A nanobody against the gliding motility lipoprotein GldH

The target is GldH from Phocaeicola paurosaccharolyticus: MKINSYIILLFTLSLASCQCNTKYHSYCSTSTGGWHKGDTLSYEIPSNLEKGEYIIEVGIRHSGIYKYKNIWIEVANNFTDSKKIKCDSIQLILADKEGNWLGKGISGLYQKDSLLTKKFTVTNSNKAKISVRHIMRDKNLPGIRDFGIKLIKVSN

The starting binder is a nanobody (VHH): EVQLVESGGGLVQPGGSLRLSCAASGYTFSTFAHGWYRQAPGKGREFVAAILVSGSTLYADSVKGRFTISRDNSKNTVYLQMNSLRAEDTAVYYCAAFEENSISSDYWGQGTQVTVSS

Modelled complex:
Amino acid sequence: MKINSYIILLFTLSLASCQCNTKYHSYCSTSTGGWHKGDTLSYEIPSNLEKGEYIIEVGIRHSGIYKYKNIWIEVANNFTDSKKIKCDSIQLILADKEGNWLGKGISGLYQKDSLLTKKFTVTNSNKAKISVRHIMRDKNLPGIRDFGIKLIKVSN
Amino acid sequence: EVQLVESGGGLVQPGGSLRLSCAASGYTFSTFAHGWYRQAPGKGREFVAAILVSGSTLYADSVKGRFTISRDNSKNTVYLQMNSLRAEDTAVYYCAAFEENSISSDYWGQGTQVTVSS
Repeated sequence: MKINSYIILLFTLSLASCQCNTKYHSYCSTSTGGWHKGDTLSYEIPSNLEKGEYIIEVGIRHSGIYKYKNIWIEVANNFTDSKKIKCDSIQLILADKEGNWLGKGISGLYQKDSLLTKKFTVTNSNKAKISVRHIMRDKNLPGIRDFGIKLIKVSN
Repeated sequence: EVQLVESGGGLVQPGGSLRLSCAASGYTFSTFAHGWYRQAPGKGREFVAAILVSGSTLYADSVKGRFTISRDNSKNTVYLQMNSLRAEDTAVYYCAAFEENSISSDYWGQGTQVTVSS
């Protein structure tokens, strides 16, 4: 059977399109000593982001030294107006009642992904930005390593 | 106690269909969003579909047009109709419930195995 190289390539491109609704996915790292309260993580969205409805999936990477079962974060965006900031306070649950980490772990580093169940409308993609900070009482959160933002374009 | 119990998994040939059910108890079903995630061996858990409190539905690109999420509030049950199944759909499928407010509480089922193989 003769298989043309770009028939195989076209097949590969079709499989790669499994992430077509994901229009942005990026992680920011915190300091080596943890996530400081004044350390606002900034996610600069490409200027060609399609207008429409999105849902946000967040990811947090942490070590086993993190001392709480949860974390409160603030997610801020300017999706409808570049000068109007909208904020959402979100609690992420990282461990069960017994203290077992819910994230998928390899070598003591755990990743917990969570879907925010709120739709976000993008009407202005010019200088679109997401900002994330923790809103726990602590000044610093040792053990928090990375935070990720994924924008998923929604379809009905 | 919150419970999410998946059923309807199994072995099916490529191109076949399965319908998954998720029976929920221990919370007010109609005030939560519900979804399906899946996890193939050696991979992370990935989003498949969700139905919001409003009834709006969301699908991953890989399943759009083949899978349909639905719910029956009177039976506290979420469904996933899976058509035109492919080998790539082989995974453990998890039902999830998400509170639609500023407190992100999530509940997960134990999972049901779906295997697509000739």

Numbering runs sequentially along each chain and follows no antibody scheme. All structures and effects described here are computed predictions, with nothing measured in a laboratory.

The site spans strands and adjoining loops of GldH. At the outset, target Thr117 lies against binder Ala33 in CDR1 and Phe98 in CDR3, and takes a hydrogen bond from the backbone of binder Glu99. Further along CDR3, Ile103 meets target Trp72, and Asp106 pairs with target Lys112. In CDR2, Leu58 rests on target Val154. The binder's framework also takes part, with Tyr37, Phe47 and Lys64 contacting target Glu57, Leu115 and Ser155, respectively.

Every change is made in the binder. Each variant is built on, and compared with, the best design so far, called the parent.

(1) Leu58Phe+Phe98Leu is predicted to be very harmful. In the parent, Leu58 contacts target Val154 and Phe98 contacts target Thr117, whereas the variant cannot be placed reliably on GldH. The exchange adds an aromatic ring to CDR2 and removes one from CDR3, so crowding at the first position or lost packing at the second could be responsible.

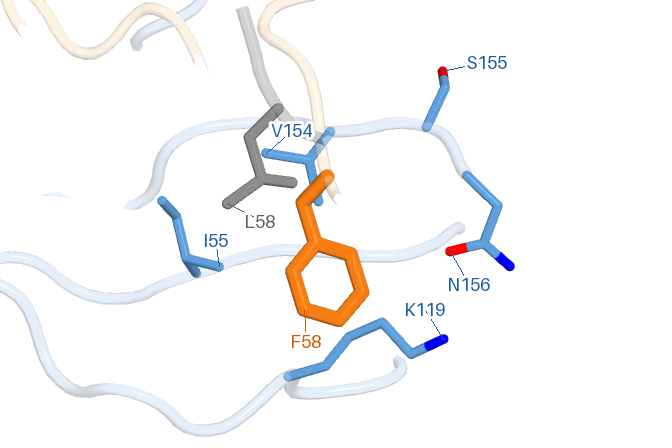
Leu58Phe near target Ile55, Val154 and Ser155, with the old side chain in gray, the new one in orange and target residues in blue. The close-ups each come from a single predicted structure, whose polar contacts are dashed; the text counts only contacts that most of the models share.

(2) Leu52Gly+Ser56Asn, both in CDR2, is predicted to be harmful. Leu52 only grazes target Thr117, and Ser56 has no consistent partner, so direct contacts do little to explain why the modelled complex becomes uncertain. Glycine may make the loop too flexible, but its effect cannot be separated from that of the asparagine.

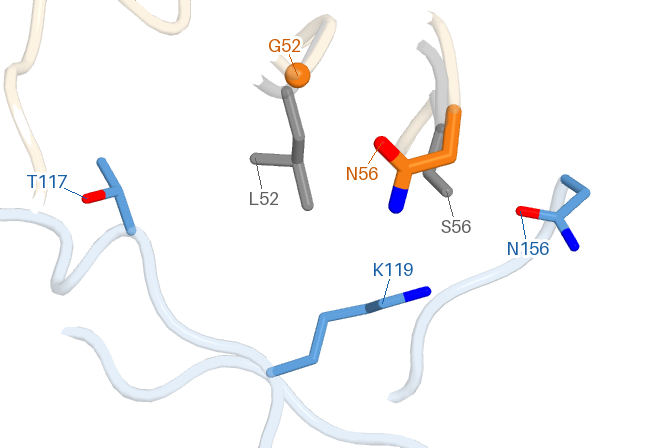
Leu52Gly+Ser56Asn overlaid on the parent's pose, with target Thr117, Lys119 and Asn156.

(3) For Phe98His alone, the prediction is harmful. The phenyl ring lies against target Thr117, and with histidine there is no dependable binding arrangement. A smaller, more polar ring may cover the threonine's methyl group less well in this parent.

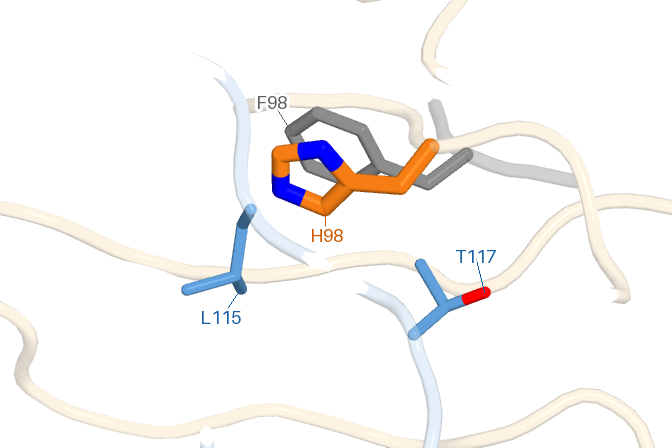
Phe98His beside target Leu115 and Thr117.

(4) Leu58Lys+Phe98Leu is predicted to do severe harm. The side chains that meet target Val154 and Thr117 are both replaced, and the binder's position is left unresolved. A charged lysine is plausibly a poor partner for valine. Phe98Leu is shared with variant 1 and could be a common cause, although neither variant isolates it.

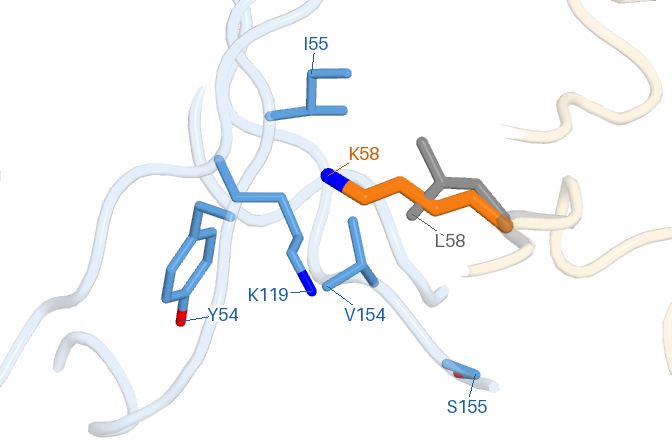
Leu58Lys overlaid on the parent's pose, near target Ile55, Lys119 and Val154.

(5) Ser54Asp is predicted to be harmless, leaving the design about level with the parent. This CDR2 serine has no lasting contact, while the aspartate forms a salt bridge with target Lys119. The binder shifts: its Ser56 hydrogen-bonds to the same lysine, its Leu52 reaches target Ile55, and its Gln39 meets target Lys104. The added contacts bring no clear net gain, and the change is not carried forward.

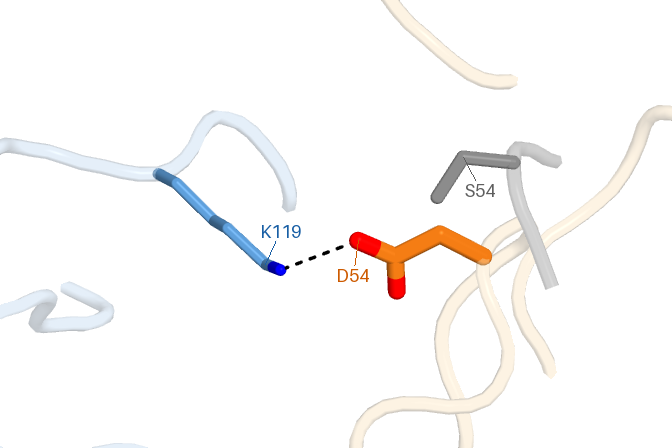
Ser54Asp with target Lys119.

(6) In CDR3, Ser102Asn+Ser104Pro is predicted to be harmful. Both serines lightly brush the target strand around Ile90 and Gln91, and the variant has no well-defined placement. Asparagine needs more room, while proline restricts the backbone and removes its amide hydrogen, so either could disturb the loop.

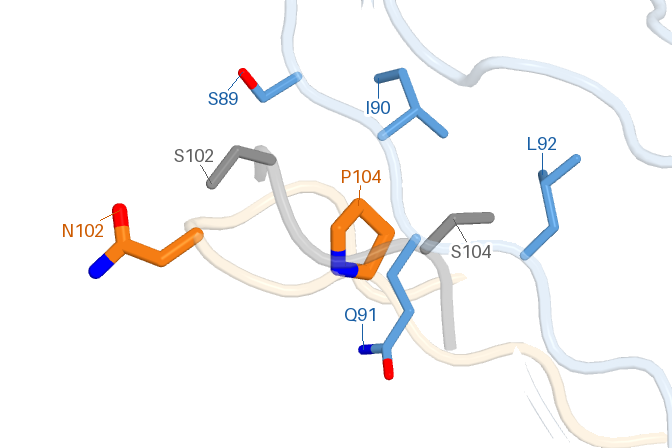
Ser102Asn+Ser104Pro overlaid on the parent's pose, along target Ser89, Ile90, Gln91 and Leu92.

(7) A strongly harmful effect is predicted for Phe98Lys. The ring that covers target Thr117 gives way to a flexible, charged chain, and no convincing complex emerges. Lysine fares worse than histidine, which suggests that a ring suits this spot better than a long side chain whose charge needs water.

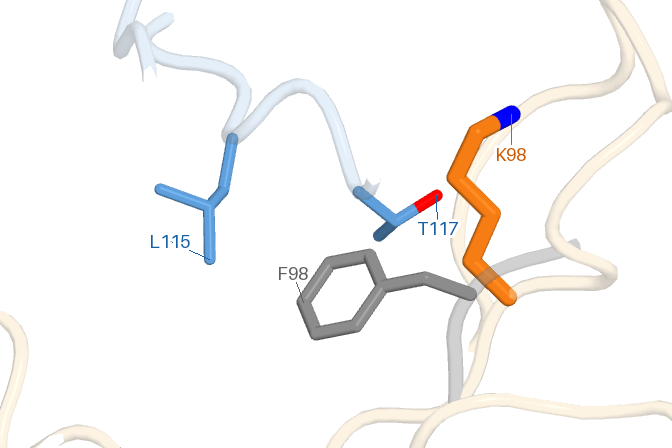
Phe98Lys overlaid on the parent's pose, beside target Leu115 and Thr117.

(8) Asp106Leu is predicted to be very harmful. The CDR3 aspartate makes a salt bridge with target Lys112, which leucine cannot reproduce, and the variant's orientation is uncertain. The parent's pose may rely on this ion pair, or the aspartate may help to shape the loop.

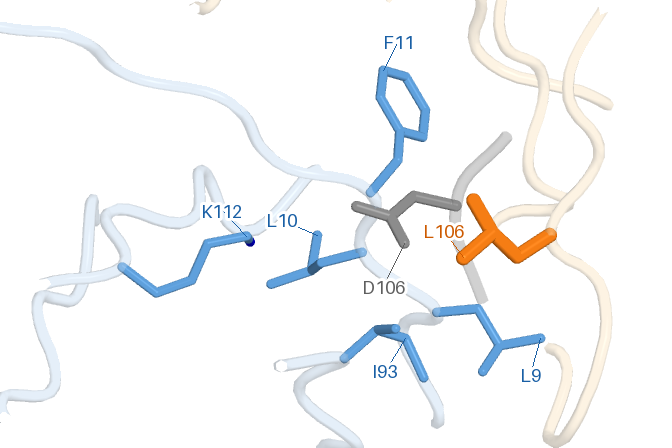
Asp106Leu with target Leu9, Leu10, Phe11, Ile93 and Lys112.

(9) Ser102Asn by itself is predicted to be harmful. Serine makes only glancing contact with target Trp72 and the stretch from Ser89 to Gln91, and the asparagine's contacts cannot be established. There may be little room for a larger side chain. This change could account for the loss in variant 6, leaving the proline's own effect unknown.

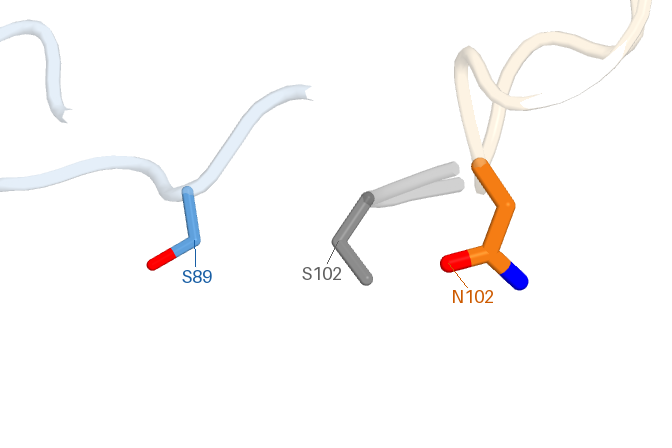
Ser102Asn next to target Ser89.

(10) Leu58Val+Phe98His is predicted to be very helpful, and the variant becomes the new parent. Where Leu58 meets target Val154, Val58 nestles against target Ile55, Ile152 and Val154. His98 keeps the contact with target Thr117. The binder moves, gaining hydrogen bonds from its Ser54 to target Lys119, from its Thr57 backbone to the backbone of target Ser155, and from its Asp61 to the backbone of target Thr22. The salt bridge between binder Asp106 and target Lys112 is lost. Because Phe98His alone is predicted to be harmful, comparison with variant 3 points to valine as the decisive difference, perhaps because its short, branched side chain lets CDR2 settle closer. Whether valine needs His98 alongside it is untested.

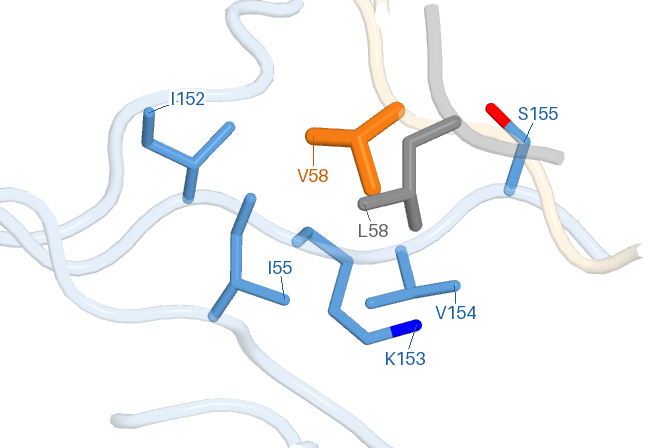
Leu58Val among target Ile55, Ile152, Val154 and Ser155.

(11) Against the new parent, Ala50Leu is predicted to be harmful. The CDR2 alanine scarcely reaches target Leu115, whereas leucine presses against target Ile55, Leu115 and Thr117. These contacts look favorable and do not explain the loss, though the extra bulk may strain the neighboring fit.

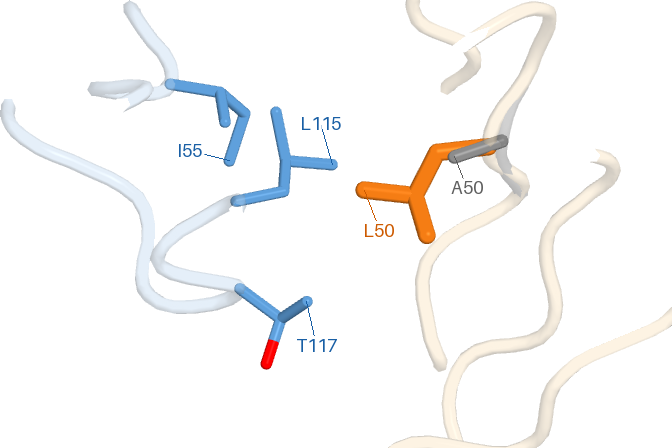
Ala50Leu with target Ile55, Leu115 and Thr117.

(12) Leu52Trp is predicted to cause great harm. In this parent, Leu52 fits against target Ile55, Thr117 and Lys119, and with tryptophan the binder has no clear seat. The large, rigid indole probably exceeds the space available, even though it keeps the position largely nonpolar.

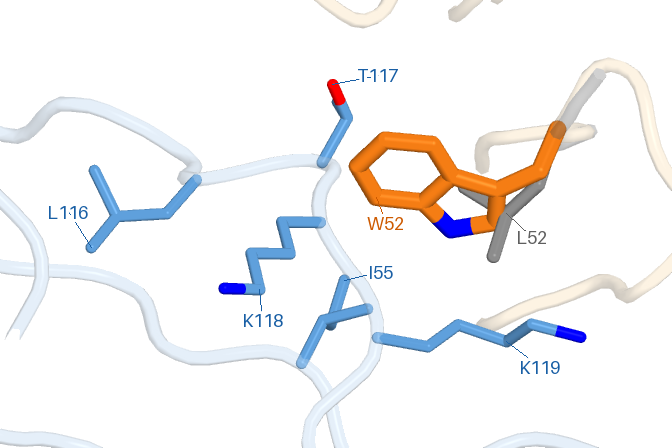
Leu52Trp overlaid on the parent's pose, near target Ile55, Thr117 and Lys119.

(13) The CDR2 pair Ser56Asn+Thr57Val is predicted to be very harmful. Ser56 skims target Lys119, Val154 and Ser155, while Thr57 shares a main-chain hydrogen bond with target Ser155. The variant yields no trustworthy pose. Valine could in principle keep that bond, so the cause may be altered loop shape or the larger asparagine. Ser56Asn also occurs in variant 2, but is isolated in neither.

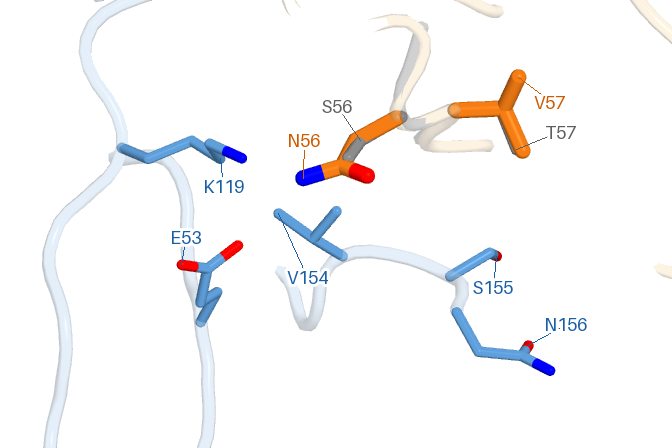
Ser56Asn+Thr57Val overlaid on the parent's pose, with target Lys119, Val154 and Ser155.

(14) For Ser54Tyr+Glu100Gln, the predicted effect is severely harmful. Ser54 hydrogen-bonds to target Lys119, and Glu100 in CDR3 is in marginal contact with target Thr117. Neither replacement can be located with confidence. Tyrosine carries its hydroxyl much farther out and may overshoot the lysine, but the loss of the glutamate's charge could also matter.

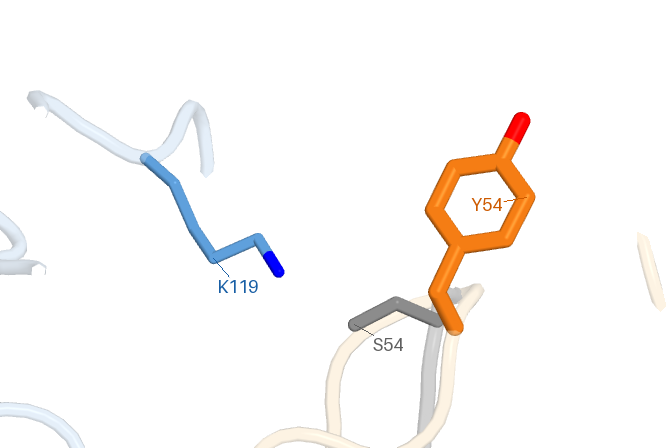
Ser54Tyr overlaid on the parent's pose, beside target Lys119.

(15) Tyr59His+Glu100His is predicted to be very harmful. The backbone of Tyr59, in CDR2, hydrogen-bonds to target Asn21, while Glu100 only just reaches target Thr117. Histidine has the same backbone groups, so these contacts do not readily explain why the complex becomes ill-defined. As in variant 14, a negative charge disappears at position 100, a possible but unproven common cause.

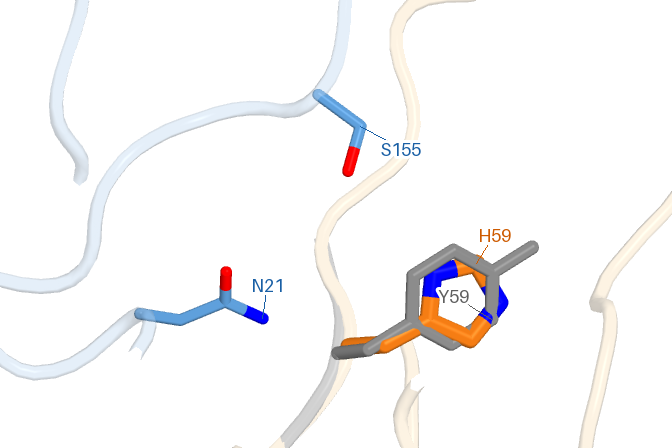
Tyr59His overlaid on the parent's pose, with target Asn21 and Ser155.

(16) Ser54Asp, now made in the parent carrying Val58 and His98, is predicted to be helpful and is kept. The serine's hydrogen bond to target Lys119 becomes a salt bridge, and binder Ser56 gains a hydrogen bond to that lysine. The same change is neutral in variant 5. A likely difference is that this parent already holds position 54 against the lysine, so the carboxylate adds charge attraction without the binder having to move.

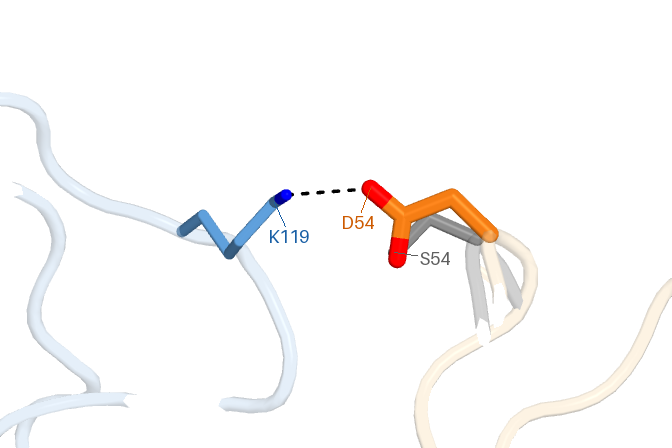
Ser54Asp beside target Lys119.

The best design overall is variant 16, which carries Ser54Asp+Leu58Val+Phe98His. It is predicted to be far better than the start, and its interface is modelled with confidence.

Its sequence is: EVQLVESGGGLVQPGGSLRLSCAASGYTFSTFAHGWYRQAPGKGREFVAAILVDGSTVYADSVKGRFTISRDNSKNTVYLQMNSLRAEDTAVYYCAAHEENSISSDYWGQGTQVTVSS

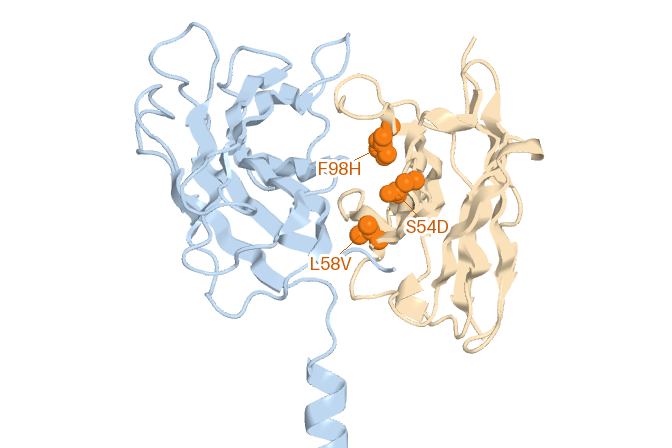
The whole final complex, with the target in pale blue, the binder in pale orange and the side chains that differ from the start as orange spheres.

For this target, the predictions favor a closely fitting CDR2. A compact valine at binder position 58 suits the nonpolar patch of target Ile55, Ile152 and Val154, and a medium-sized leucine at 52 lies against target Ile55 and Lys119. That lysine is best met by an aspartate at 54, supported by a serine hydroxyl at 56. The backbones of binder Thr57 and Tyr59 tie the loop to target Ser155 and Asn21.

Around this core, the binder's framework supplies aromatic Phe47 against target Leu115 and Ile152, and polar Asp61 and Lys64 against the target loop from Gln19 to Thr22. Target Thr117 is covered by binder Ala33 and a ring at 98, where histidine is favored only in company with Val58. Binder Ile103 and Ser104 rest on target Ile90 and Gln91.

The predictions argue against extra bulk at binder positions 50 and 52 and, in the starting pose, against lysine at 98, asparagine at 102 and leucine at 106. Paired changes suggest, less firmly, avoiding large or charged residues at 58 and keeping Ser56 and Glu100. Overall, they favor side chains that match the available space and charge over those that merely touch more of the target.